Design review of an antibody Fv against a Nostocaceae acyl carrier protein

Target, acyl carrier protein: MTQQDIFNTVQAVVAKELANEQQKITLDANLIQDLGADYLDLIAMFQTLEDTFNTKIPHREAKQLVTVQQIVNYINQKVFI

Starting Fv: VH: EVQLQESGPSLVKPSQTLSLTCSVTGDSVTNGYWSWIRKFPGNKLEYMGYISHTGSTYYHPSLKSRISITRDTSKNQYYLQLNSVTTEDTATYYCASLQKGVWGAGTTVTVSS VL: DIVLTQSPATLSVTPGDSVSLSCRASQSINNNLHWYQQKSHESPRLLIKYASQLLSGIPSRFSGSGSGTDFTLSINSVETEDFGMYFCQQSNSSPQTFGGGTKLEIK

The site brings together the target's N-terminus (Met1 to Asp5), its C-terminus (Asn76 to Ile81) and the stretch from Asp51 to Asn54. Binder residues are prefixed H: for heavy chain or L: for light chain and are numbered sequentially along each; unprefixed residues are the target's. All structures and binding effects described here are computed, not measured.

In the starting design, the first lead, H:Tyr33 and H:Tyr50 rest against Met1 and Ile81, while H:Leu98, L:His34 and L:Leu46 surround Phe80. Hydrogen bonds run from CDR-L3 to Gln3, Gln4 and Asp5, from CDR-L2 to Asn76 and Gln77, and from CDR-H1 and CDR-H2 to Asn54 and Asp51.

Mutant 1. Engineered into the current lead, H:Y33G and L:S91L are predicted to loosen binding. No reliable pose emerges. Glycine removes the ring that covers Met1 and Ile81, and leucine adds bulk where L:Ser91 makes a main-chain hydrogen bond with Gln3. Either could be responsible.

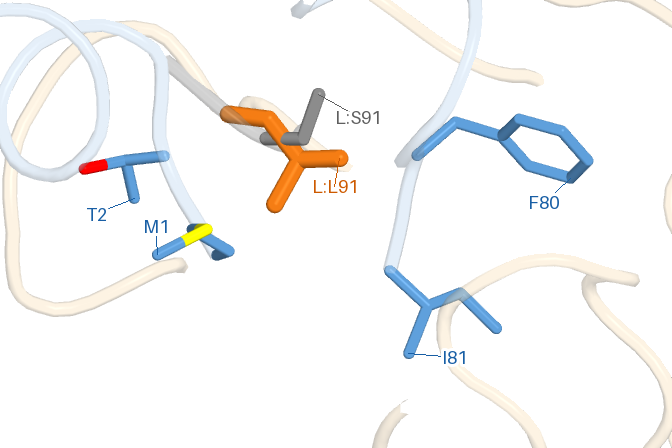
L:S91L near Met1, Thr2, Phe80 and Ile81, with the old side chain gray, the new one orange and target residues blue. The close-ups each come from a single predicted structure, whose polar contacts are dashed; the description keeps to bonds found in a majority of the models.

Mutant 2. In this binder, H:G32S with L:S91Y reduces predicted binding. The model cannot place the complex with confidence. H:Gly32 only grazes Asn54, whereas L:Ser91 lies directly against the target, so crowding by tyrosine is plausible, though not isolated.

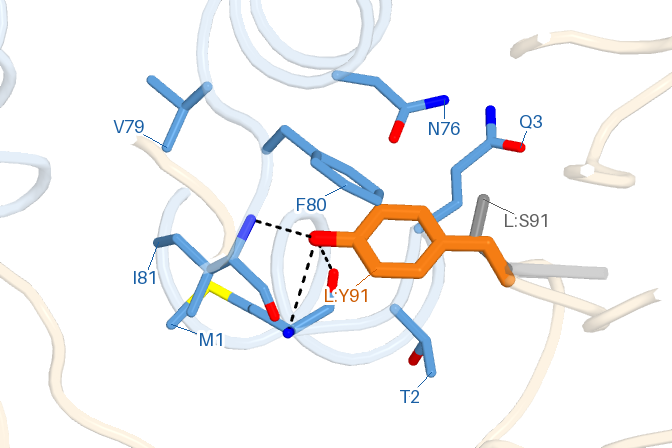
L:S91Y with Met1, Thr2, Gln3, Asn76, Phe80 and Ile81.

Mutant 3. The prediction is that H:L98M leaves binding about unchanged. Leucine contacts both Phe80 and Ile81, and methionine keeps only Ile81. A flexible hydrophobe of similar size seems adequate here even without the Phe80 contact. The lead keeps leucine.

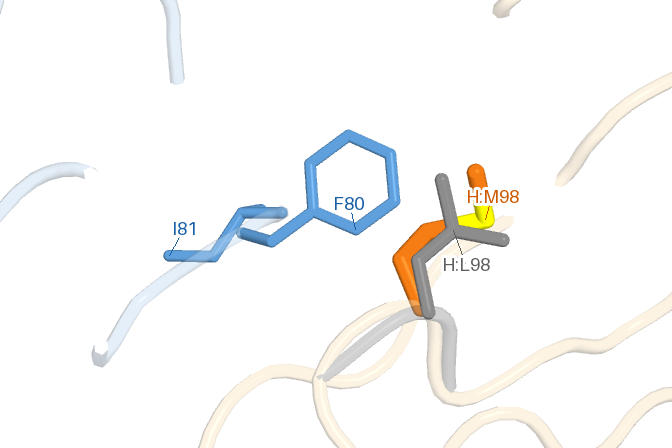
H:L98M beside Phe80 and Ile81.

Mutant 4. Bearing the L:H34D substitution, the binder is predicted to bind much less strongly. L:His34 lies against Phe80, and the aspartate version has no dependable pose. The likely cause is the exchange of a ring for a short carboxylate, which is costly to bury beside a phenyl group.

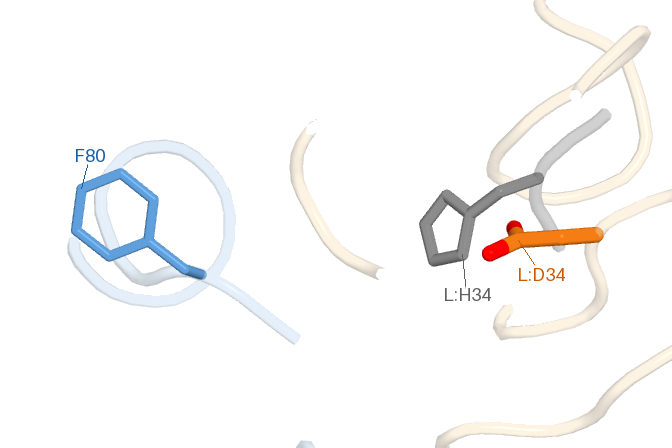
L:H34D beside Phe80.

Mutant 5. The combination of H:Y50F and L:N32Y gives a large predicted affinity loss. Its pose is uncertain. Phenylalanine retains a ring for Met1 and Ile81, but tyrosine replaces the compact L:Asn32 amide that hydrogen-bonds to both Gln3 and Asn76. I suspect that lost bridge, without being able to separate the two changes.

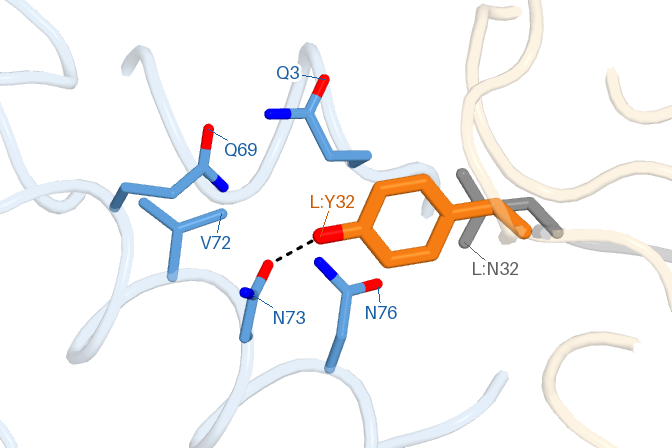
L:N32Y with Gln3, Val72, Asn73 and Asn76.

Mutant 6. Given H:Y50W and L:Y50H, the mutant is expected to far surpass the current lead. H:Trp50 keeps the contacts with Met1 and Ile81, and its broader ring may cover them better. L:His50 still packs against Asn76 and Gln77 and bonds to the Asn76 backbone, but lacks tyrosine's second bond to that residue. New hydrogen bonds link H:Gln99 to the Asn54 backbone and L:Ser94 to Thr2. The credit cannot be divided, and both substitutions enter the lead.

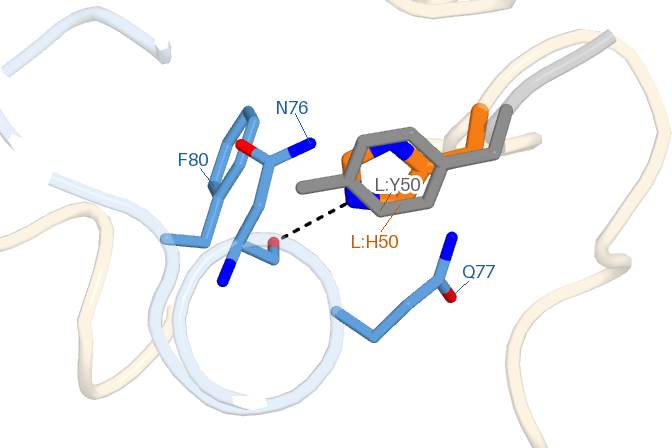
L:Y50H with Asn76, Gln77 and Phe80.

Mutant 7. Built into the current lead, H:Y33F and L:S93V tighten predicted binding. H:Phe33 gives up the tyrosine's hydrogen bond to the Thr52 backbone, keeps Met1 and Ile81, and adds Phe53, a nonpolar group of neighbors that should suit a plain phenyl ring. L:Val93 only brushes Thr2, where serine brushed Thr2 and Gln4, and L:Ser94 loses its Thr2 bond. Both substitutions are carried forward, their separate effects unknown.

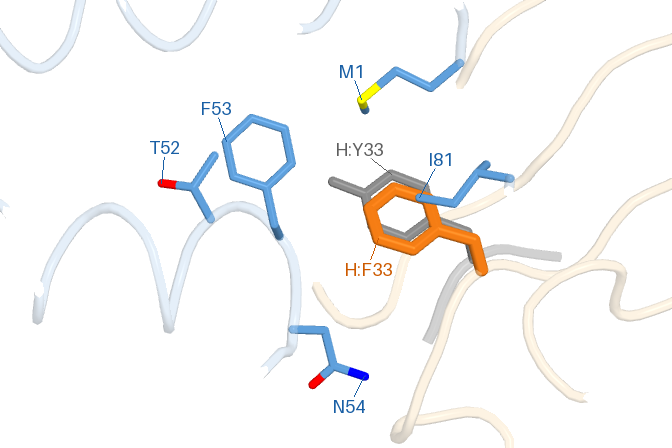
H:Y33F with Met1, Thr52, Phe53, Asn54 and Ile81.

Mutant 8. Here H:F33W with L:S94P sharply reduces predicted binding. The complex has no trustworthy pose. Tryptophan may be too large for the space among Met1, Phe53 and Ile81, while proline removes the L:Ser94 hydrogen bond to Asp5 and constrains the loop.

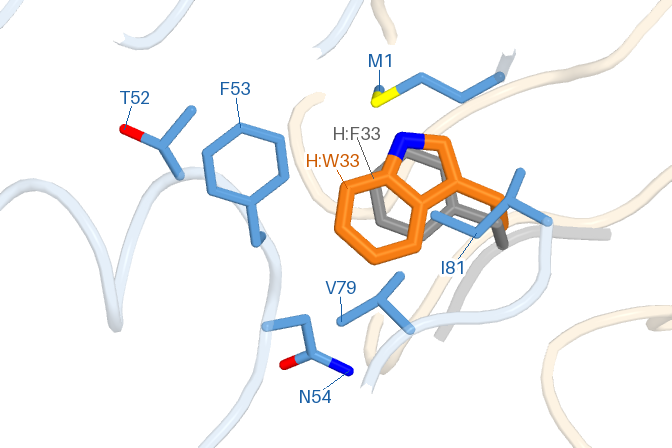
H:F33W overlaid on the lead's pose, with Met1, Thr52, Phe53, Asn54 and Ile81.

Mutant 9. My expectation is that H:L98F with L:Q53E weakens binding. H:Phe98 holds Ile81 but not Phe80, and L:Glu53 makes no lasting contact where glutamine bonded to Gln77. Since mutant 3 sheds the same Phe80 contact at no clear cost, the lost Gln77 bond, the new charge or the bulkier ring is the likelier explanation.

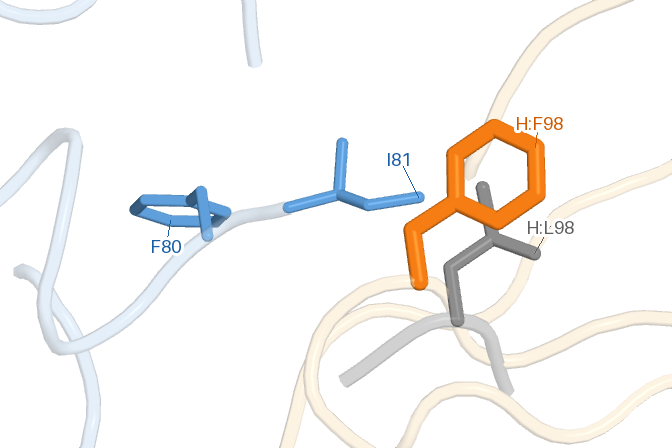
H:L98F beside Phe80 and Ile81.

Mutant 10. Carrying H:W50Y and H:H53L, the binder is predicted to bind far less strongly. No convincing pose is found. Tyrosine restores the smaller starting ring over Met1 and Ile81. Leucine cannot reproduce the hydrogen bond to the Asp51 backbone made by H:His53, which also leans on Asn54, so two neighboring contacts may suffer together.

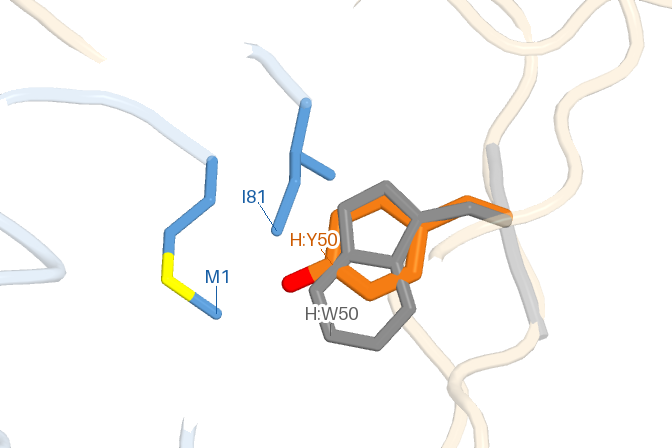
H:W50Y overlaid on the lead's pose, with Met1 and Ile81.

Mutant 11. The pair H:W50F and L:S91A yields a predicted affinity loss. H:Phe50 still meets Met1 and Ile81, and L:Ala91 keeps the main-chain bond with Gln3, so the contacts do not explain the result. Reduced ring area would fit the other mutants at H:50, but the missing serine hydroxyl could also matter.

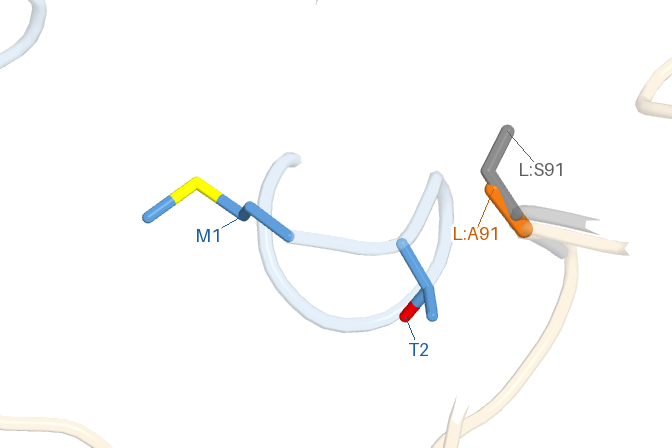
L:S91A near Met1 and Thr2.

Mutant 12. With L:N92L and L:S94L, the mutant is expected to fall far short of the current lead. Its placement is unresolved. In the lead, L:Asn92 pairs backbone to backbone with Gln4 and L:Ser94 bonds to Asp5. Two leucines probably suit this polar edge poorly, and leucine has no hydroxyl to offer the carboxylate.

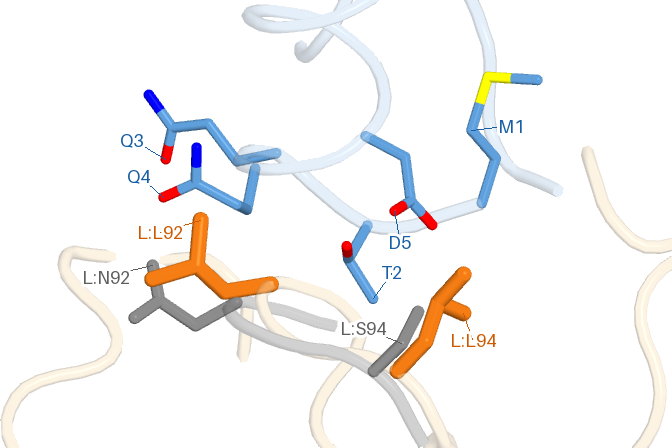
L:N92L and L:S94L overlaid on the lead's pose, with Met1 through Asp5.

Mutant 13. Introduced into the current lead, H:F33M and L:N30D greatly loosen predicted binding. H:Met33 keeps Met1 but exchanges Phe53 and Ile81 for Phe80. H:Trp50 also loses Ile81 and H:Leu98 loses Phe80, despite new contacts from H:His53 to the Thr52 backbone and from H:Gln99 to Val79. L:30 only skims Gln3 before and after. This suggests that the ring at H:33 organizes the hydrophobic cluster, although the added charge may contribute.

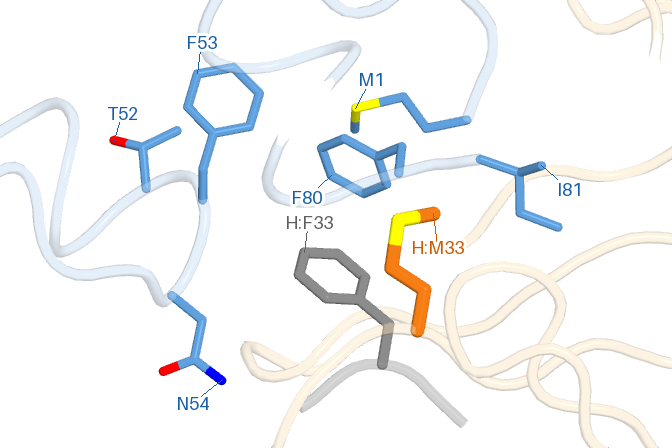
H:F33M with Met1, Phe53, Phe80 and Ile81.

Mutant 14. In this design, H:N31S with L:N92S strongly reduces predicted binding. H:Ser31 keeps the hydrogen bond to Asn54, and adds packing there and a bond to the Asp51 backbone. L:Ser92, however, loses the main-chain bond with Gln4 and sits only loosely by Thr2 to Gln4, while H:Leu98 slips off Phe80. The asparagine side chain at L:92 may help hold CDR-L3 in its pairing shape.

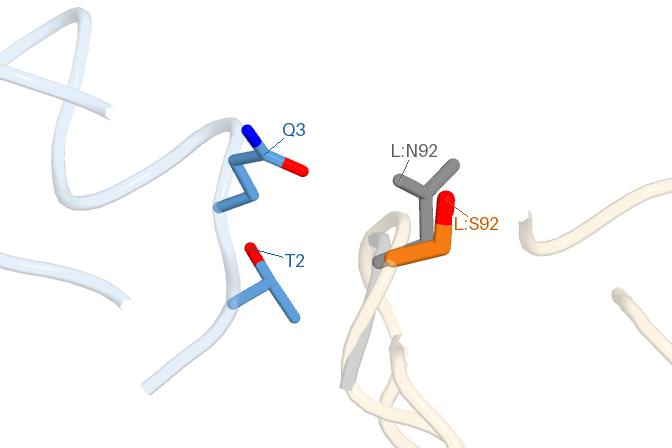
L:N92S beside Thr2 and Gln3.

Mutant 15. The model suggests that H:G101P strengthens binding. Neither glycine nor proline has a steady target contact, but nearby H:Gln99 gains hydrogen bonds to the backbones of Lys78 and Phe80 and packs against Val79. Proline presumably restricts CDR-H3 to a shape that presents this glutamine to the C-terminus. The substitution joins the lead.

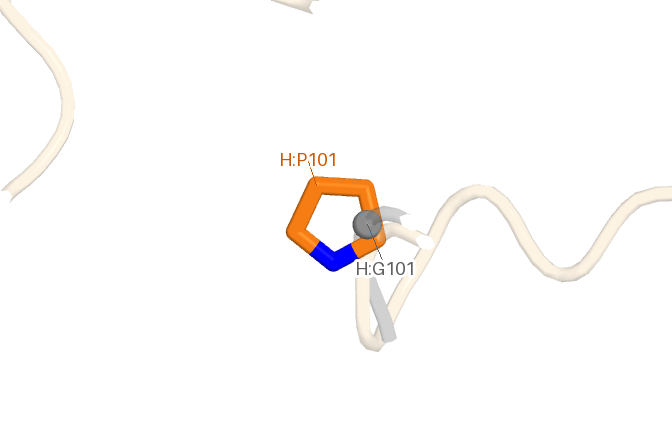
H:G101P, with no target residue close enough to draw.

Mutant 16. Bearing L:N32R and L:N92S, the binder is expected to bind much less strongly. The pose cannot be assigned reliably. Arginine is probably too long to copy the L:Asn32 bridge between Gln3 and Asn76, and L:Ser92 lacks the Gln4 backbone bond in mutant 14, so either change could suffice.

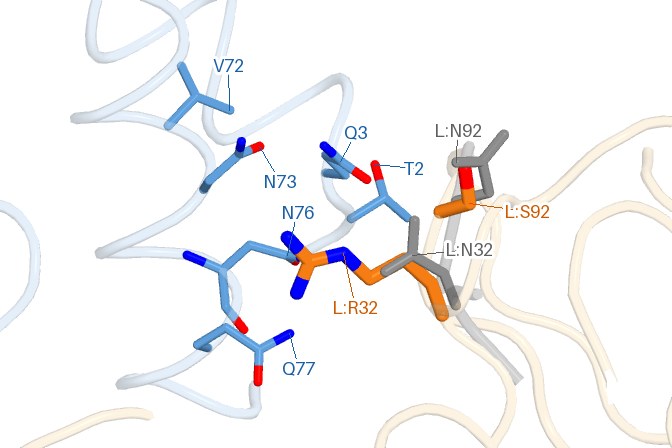
L:N32R and L:N92S overlaid on the lead's pose, with Thr2, Gln3, Asn76 and Gln77.

The best design overall is mutant 15, which carries H:Y33F, H:Y50W, H:G101P, L:Y50H and L:S93V. It is predicted to bind far better than the start, and its interface is modelled with confidence.

Final Fv: VH: EVQLQESGPSLVKPSQTLSLTCSVTGDSVTNGFWSWIRKFPGNKLEYMGWISHTGSTYYHPSLKSRISITRDTSKNQYYLQLNSVTTEDTATYYCASLQKPVWGAGTTVTVSS VL: DIVLTQSPATLSVTPGDSVSLSCRASQSINNNLHWYQQKSHESPRLLIKHASQLLSGIPSRFSGSGSGTDFTLSINSVETEDFGMYFCQQSNVSPQTFGGGTKLEIK

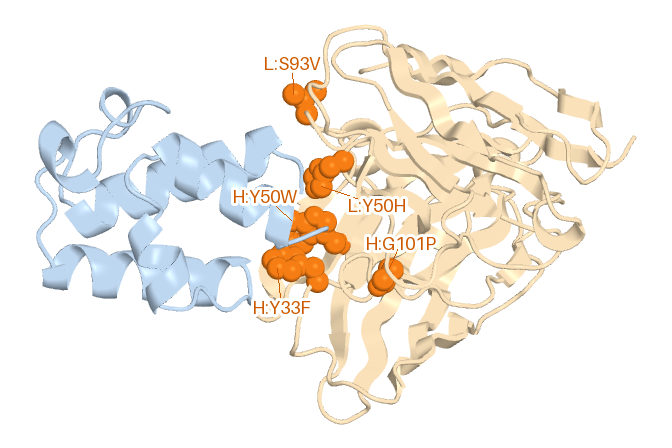
The whole final complex, with the target pale blue, the binder pale orange and side chains that differ from the start as orange spheres.

For this target, the predictions favor aromatic cover over Met1, Phe53 and Ile81, supplied by phenylalanine at H:33 and tryptophan at H:50. They favor leucine or methionine at H:98 against Ile81, and histidine at L:34 against Phe80, which L:Leu46 and L:Lys49 also flank. Proline at H:101 appears to help H:Gln99 grip the C-terminal backbone.

Around that core, the predictions favor neutral polar side chains: L:Asn32 bridging Gln3 and Asn76, L:His50 at Asn76, L:Gln53 at Gln77 and H:His53 at Asp51. In CDR-L3 they favor keeping L:Ser91, L:Asn92 and L:Ser94, which bond along Gln3 to Asp5.

The clearest thing to avoid is aspartate at L:34. The predictions also disfavor bulky residues at L:32 and L:91, replacement of L:Asn92 or L:Ser94, a smaller ring at H:50, and glycine, methionine or tryptophan at H:33. These warnings, like the preferences at H:33, H:50 and L:50, rest on paired substitutions and are less certain for any single position.